Residue replacements in a minibinder against a DUF3299 domain-containing protein

The target was a DUF3299 domain-containing protein from Planctomycetota. Its site comprised a loop running from L64 to K73, the strand residues R74, V76 and L97, and further loop residues including D37, C84 to P88, F108, F124, D128, T130 and L132.

Target sequence: MVESPVEAPVAEAPAETPPSRLSDQTFDDIKFDIEPDAPFDRSMLTDKVRELDGERIRIRGYILPTAQQRGIKRFVLVRDNQECCFGPGAALYDCILVTMQEGETAEFSVRPVAVEGEFAIDEFVGPDGTTLAIYRLTGEAVE

The starting binder had 81 residues and three helices, with the first and third forming most of the interface.

Starting binder sequence: QSERDKRIAKLFWKEALRLMKKAFQSEDPEEVLRIMDRMEAIYEEMIRRFGNSKDGRRAKLYLAILEMHKEQVFGEYLRNQ

All structures and binding outcomes described here came from computation, and none was measured. Each candidate was made from, and compared with, the running best, initially the starting binder. Residues belong to the binder unless assigned to the target.

The first candidate combined W13Y in helix 1 with L61W and H69W in helix 3, and was computed to be neutral. The binder adopted a different pose. Position 13 moved from target F86 and G87 to P88, and position 61 from target F124 and L132 to L92. H69 had hydrogen-bonded to target T66 and the R74 backbone, whereas W69 lay against target V76, F86, L97 and A133. New hydrophobic contacts may have offset the lost polar ones, and the starting binder was retained.

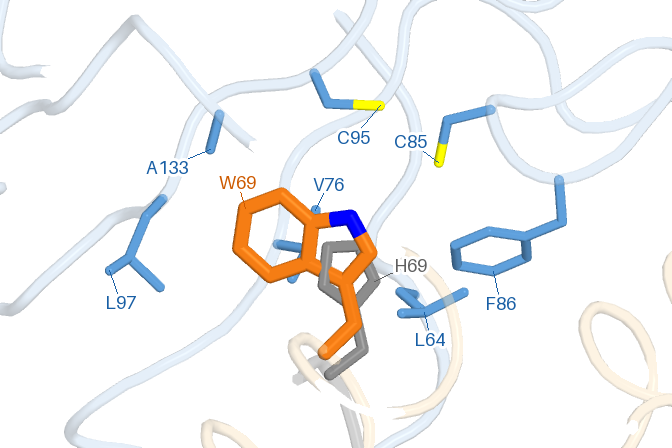
H69W, with the old binder laid onto the new pose, shows the old side chain in gray, the new in orange and target residues, including V76, F86, L97 and A133, in blue. Here and below, any dashes link polar atoms that lie close in one sampled model; the description keeps to bonds found in a majority of the models.

A23D in helix 1, together with K54M and R57E in helix 3, gave a predicted loss. Originally A23 touched target A67, K54 made a backbone hydrogen bond with target D37, and R57 bonded to the target A38 backbone. The candidate could not be placed reliably, so its contacts were unknown. Shifting the charge toward negative near the acidic target D37 was a plausible cause, although no replacement was tested separately.

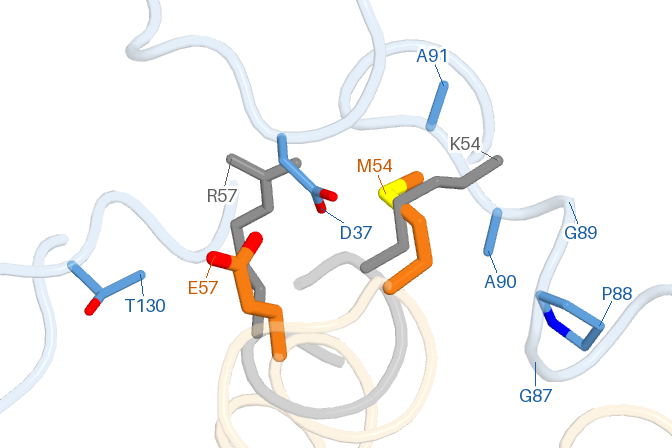
K54M and R57E are shown with target D37, P88, A90 and T130.

M36Q, in helix 2, produced no predicted change and was not kept. Glutamine rested against target A67 as methionine had, suggesting that this contact tolerated a polar side chain of similar length.

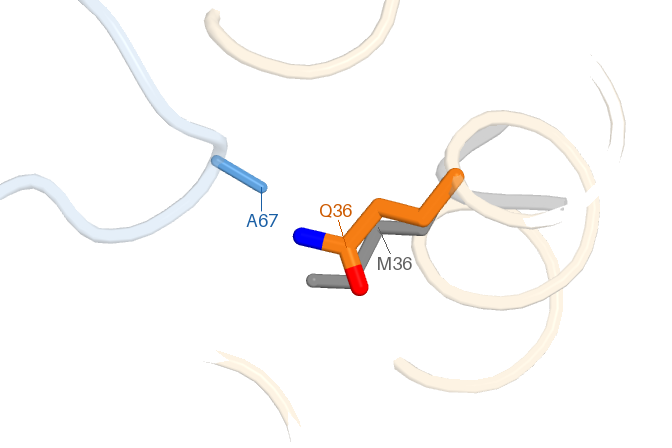
M36Q is shown beside target A67.

The predicted effect of H69Q, in helix 3, was positive. Glutamine preserved the hydrogen bonds to target T66 and the R74 backbone and added contact with target Q68. Elsewhere, R57 formed a salt bridge with target D37, R58 bonded to the target P88 backbone and F24 reached target Q68, while backbone hydrogen bonds involving F24, K54 and R57 disappeared. A flexible amide may have met the loop's donors and acceptors more easily than a rigid ring. This candidate became the running best.

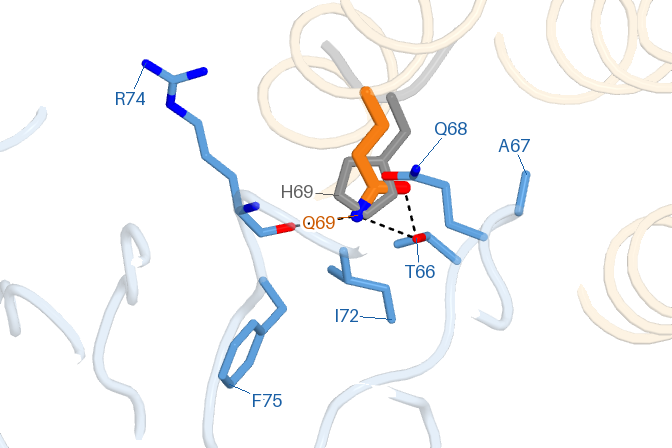
H69Q is shown with target T66, Q68 and R74.

Pairing F24W in helix 1 with R57K in helix 3 brought a predicted gain. Tryptophan kept the phenylalanine's contacts with target A67, Q68, Q69 and F108, extended to target P65 and hydrogen-bonded to the target T66 backbone. Lysine maintained the salt bridge with target D37. M39 also reached target A67, although L17 left target F86 and Y62 lost its bond to the target C85 backbone. The indole's larger surface and NH donor offered a likely explanation, but the two replacements were not separated. Both were carried forward.

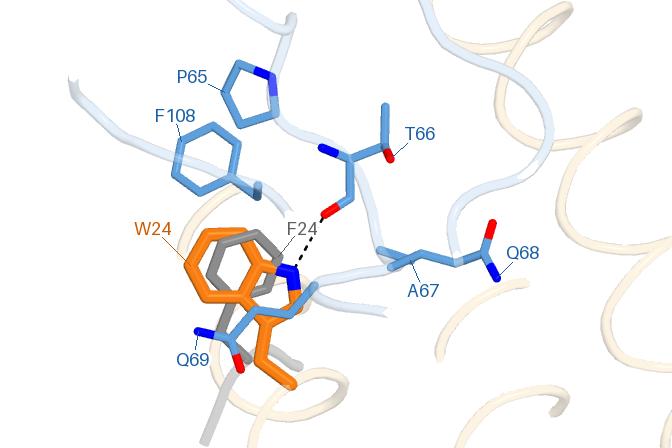
F24W is shown among target P65, T66, A67, Q68, Q69 and F108.

A23M in helix 1 with L61F in helix 3 was computed to be unfavorable. A23 had only grazed target A67, and L61 target V76 and L132. Now M23 met target T66, and F61 settled against target V76, C95, L97, L132 and A133. However, the pose shifted: W24 lost target A67 and its backbone hydrogen bond, and M20 left target T66. The added bulk seemed to win contacts at the expense of the hold on the loop.

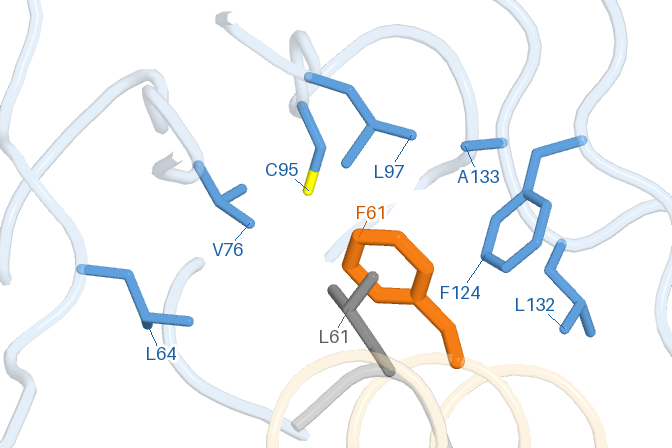
L61F is shown with target V76, C95, L97, L132 and A133.

A large predicted loss followed from A23E, M39D and M68L, one in each helix. E23 pressed against target A67, while D39 lacked the contact that M39 had made with it. L68 retained target R74 but no longer reached target F124. In the shifted pose, W24 also lost target A67, and Q72 its bond to the target K73 backbone. Carboxylates probably suited the alanine's methyl group poorly, though the shorter leucine could also have contributed.

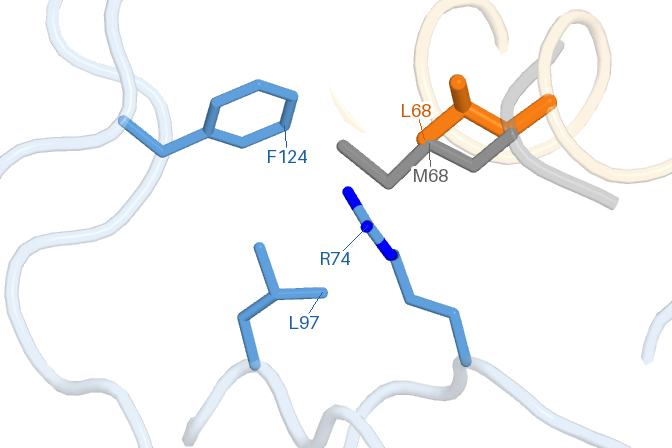
M68L is shown with target R74, L97 and F124.

For M20D in helix 1 and the reversion Q69H in helix 3, the predicted effect was strongly negative. Aspartate stayed against target P65 and T66, like methionine, and added hydrogen bonds to the target T66 and A67 backbone. Histidine kept the bond to target R74 but lost the one to target T66 and the contact with target Q68. W24 and Q72 lost their backbone bonds too. Partly burying a charge may have cost more than its new bonds returned, on top of undoing a favorable replacement.

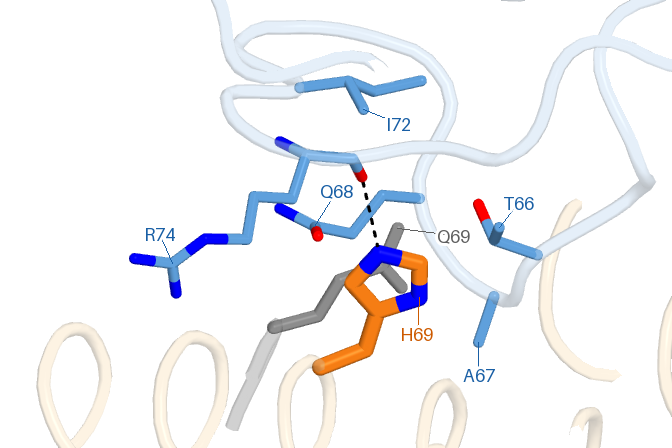
Q69H is shown with target T66, Q68 and R74.

R58V and V73S, both in helix 3, were computed to be unfavorable. V58 kept the arginine's contact with target F86 and added C84, while S73 replaced the valine's nonpolar contact with target Q68 by a hydrogen bond. These contacts did not explain the result, although both new residues generally favor helices less than arginine does.

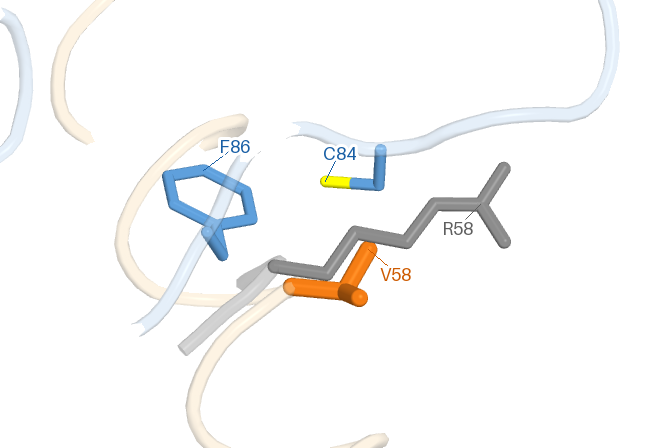
R58V is shown with target C84 and F86.

W24S, in helix 1, caused a large predicted loss. Serine touched only target Q69, giving up target P65, A67, Q68 and F108 and the hydrogen bond to the T66 backbone. M39 also left target A67, and the salt bridge from K57 to target D37 broke. This single replacement suggested that the large ring steadied the interface well beyond its own neighbors.

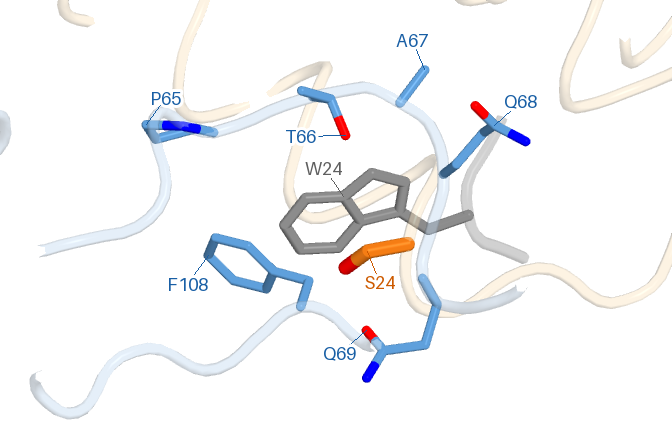
W24S is shown with target P65, T66, A67, Q68, Q69 and F108.

R58N, in helix 3, was computed to be neutral and was not adopted. Arginine had rested against target F86, whereas asparagine only brushed target C84, C85 and F86. The arginine's contact therefore appeared dispensable.

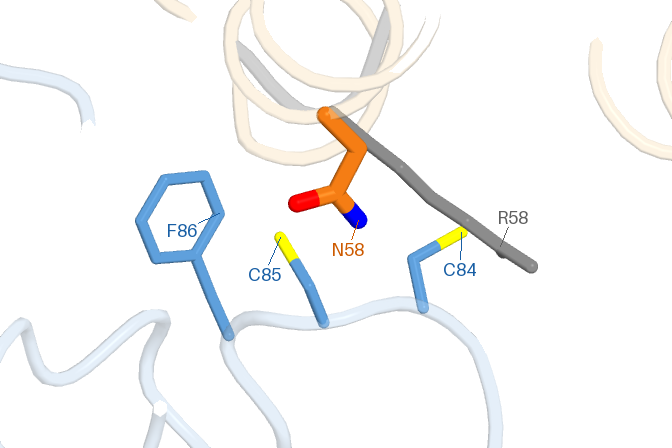
R58N is shown with target C84, C85 and F86.

The predicted effect of K60S, also in helix 3, was negative. Lysine had formed a salt bridge with target D128 and a hydrogen bond with target T130. Serine, short and uncharged, made neither and touched target L132 instead, implying that reach and positive charge mattered here.

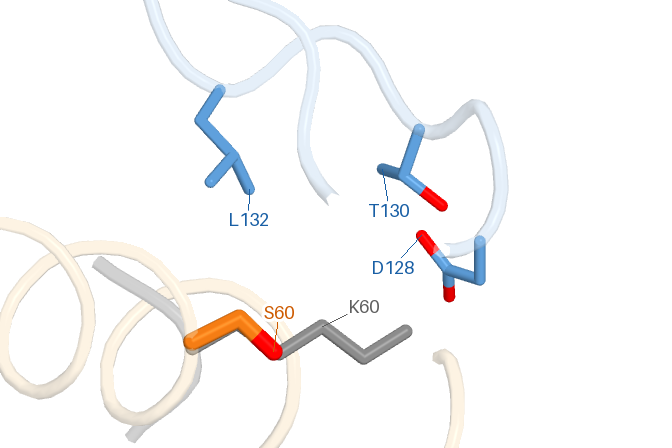
K60S is shown with target D128, T130 and L132.

K54L with R58E, in helix 3, left predicted binding about the same, and neither was kept. K54 had no persistent contact, and leucine merely skimmed target F86 and P88. Position 58 exchanged target F86 for C84. Even a charge reversal was tolerated in this pair, consistent with a peripheral role for both positions.

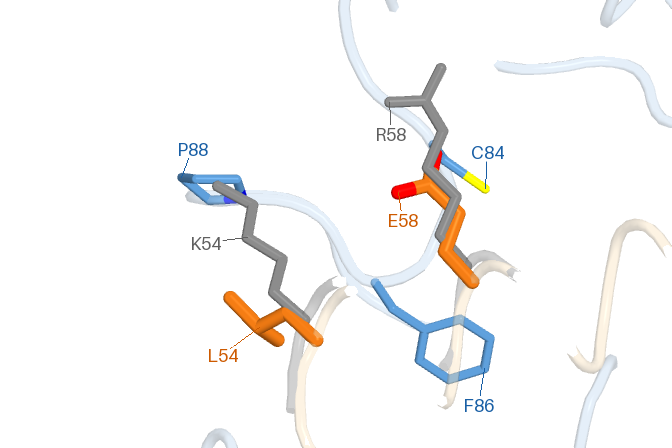
R58E and K54L are shown with target C84, F86 and P88.

Combining L17K, E40Q and R58N, in helices 1, 2 and 3 respectively, yielded a predicted gain. Positions 17 and 40 had no lasting target contact before or after, position 58 lost target F86, and Q69 lay less closely against target T66 while keeping its hydrogen bond. The contacts did not account for the gain. Since R58N alone had been neutral, the other replacements probably contributed, perhaps through overall charge or the binder's own stability. All three entered the running best.

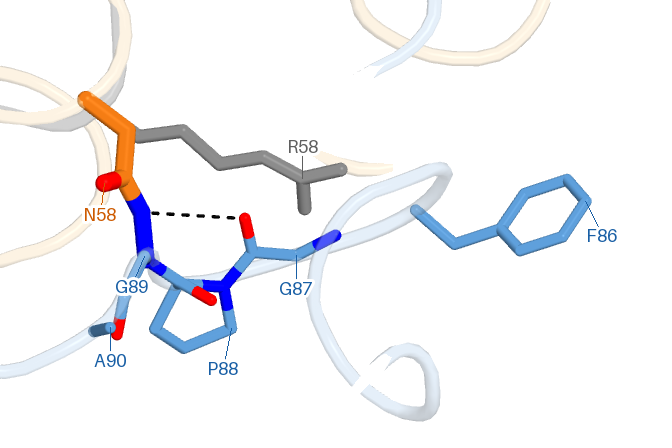
R58N is shown near target F86, G87 and P88.

I65S and L66M, neighbors in helix 3, were computed to be strongly unfavorable. Isoleucine had sat against target V76, but serine made only glancing contact with target L64, T66 and V76. Position 66 remained marginal, brushing target T66 instead of A67, and M39 lost target A67. Removing a branched hydrophobic group from the strand surface was the likelier cause, though it was not isolated.

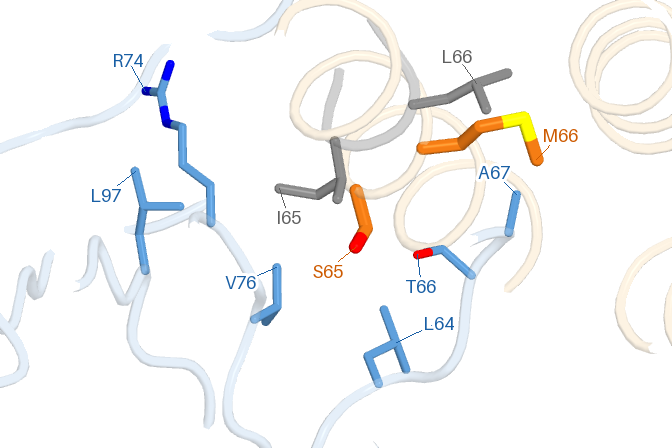
I65S and L66M are shown with target L64, T66, A67 and V76.

W13M, in helix 1, had no clear predicted effect and was set aside. Neither side chain held a stable contact with the target, although Q69 regained close contact with target T66 and bonded to target Q68. Despite touching target F86 and G87 at the start, W13 now appeared to contribute little.

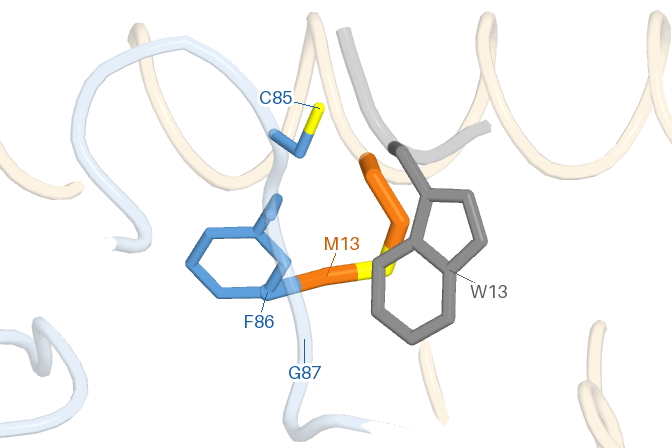
W13M is shown near target C85, F86 and G87.

W24M in helix 1 together with Q69H in helix 3 led to a large predicted loss. Methionine covered much of the same surface, including target A67, Q69 and F108, but lacked the contact with target P65 and the bond to the T66 backbone. Histidine again lost target Q68 and the hydrogen bond to target T66. Both bonds to that threonine were thus gone, and nonpolar contact apparently could not compensate.

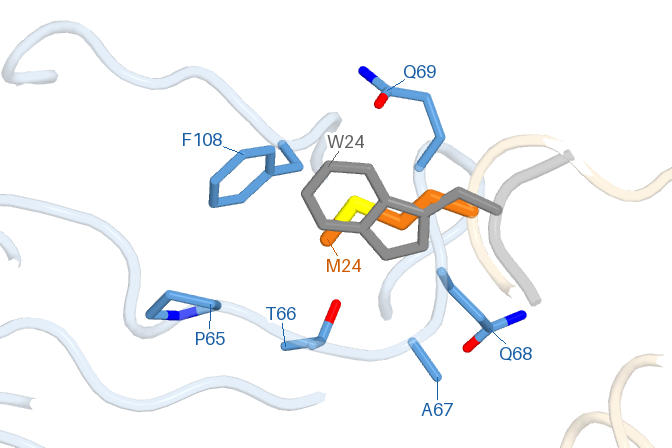
W24M is shown with target P65, T66, A67, Q69 and F108.

The predicted effect was negative for E27A, in the loop after helix 1, combined with K57I and K60R in helix 3. Alanine dropped a faint contact with target R70. Isoleucine gave up the salt bridge to target D37 and only grazed target T130 and L132. Arginine preserved the bridge to target D128 but not the hydrogen bond to target T130. Any of these lost interactions could have contributed.

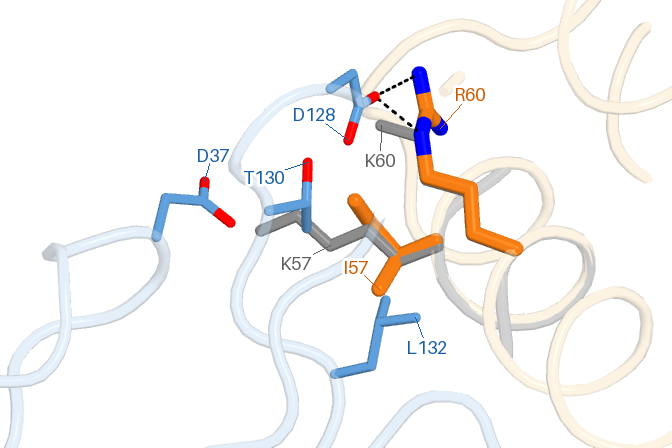
K60R and K57I are shown with target D37, D128, T130 and L132.

M20F, in helix 1, was computed to be unfavorable. Phenylalanine contacted target P65 and T66 just as methionine had, while V73 gained target Q68 and M39 lost target A67. The rigid ring may have fitted this loop less well than a flexible chain, although the contacts changed too little to establish this.

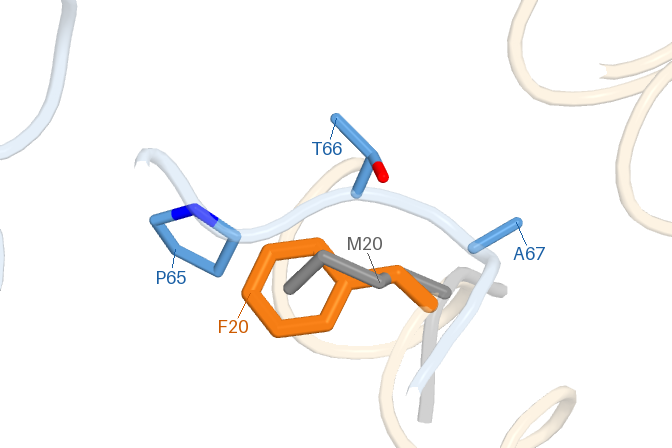
M20F is shown with target P65, T66 and A67.

The best design overall carried L17K, F24W, E40Q, R57K, R58N and H69Q. It showed a large predicted gain over the starting binder, and its interface was modelled with confidence.

Final binder sequence: QSERDKRIAKLFWKEAKRLMKKAWQSEDPEEVLRIMDRMQAIYEEMIRRFGNSKDGKNAKLYLAILEMQKEQVFGEYLRNQ

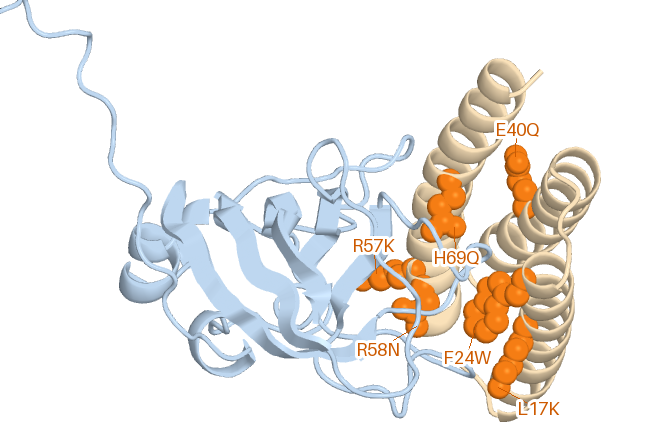
The final complex is shown with the target in pale blue, the binder in pale orange and side chains differing from the start as orange spheres.

The predictions favored a binder that held the target loop around P65 to Q69 through both shape and hydrogen bonding. The clearest preferences were for tryptophan at position 24, covering the loop and target F108 while bonding to the T66 backbone; glutamine at 69, bonding to target T66 and the R74 backbone; methionine at 20, against target P65 and T66; and lysine at 60, reaching target D128 and T130. Combined replacements gave less direct support for a positive side chain at 57 facing target D37, a branched hydrophobic one at 65 against target V76, and methionines at 39 and 68 against target A67 and F124 respectively. Positions 13, 36, 54 and 58 appeared more tolerant.

The predictions disfavored serine at 24, 60 or 65, histidine at 69 and phenylalanine at 20. With less certainty, they also disfavored acidic residues against target P65 to A67 or D37, and added bulk at 23 and 61 that shifted the pose. Extra contacts were of little predicted value when they came at the cost of the hold on the loop.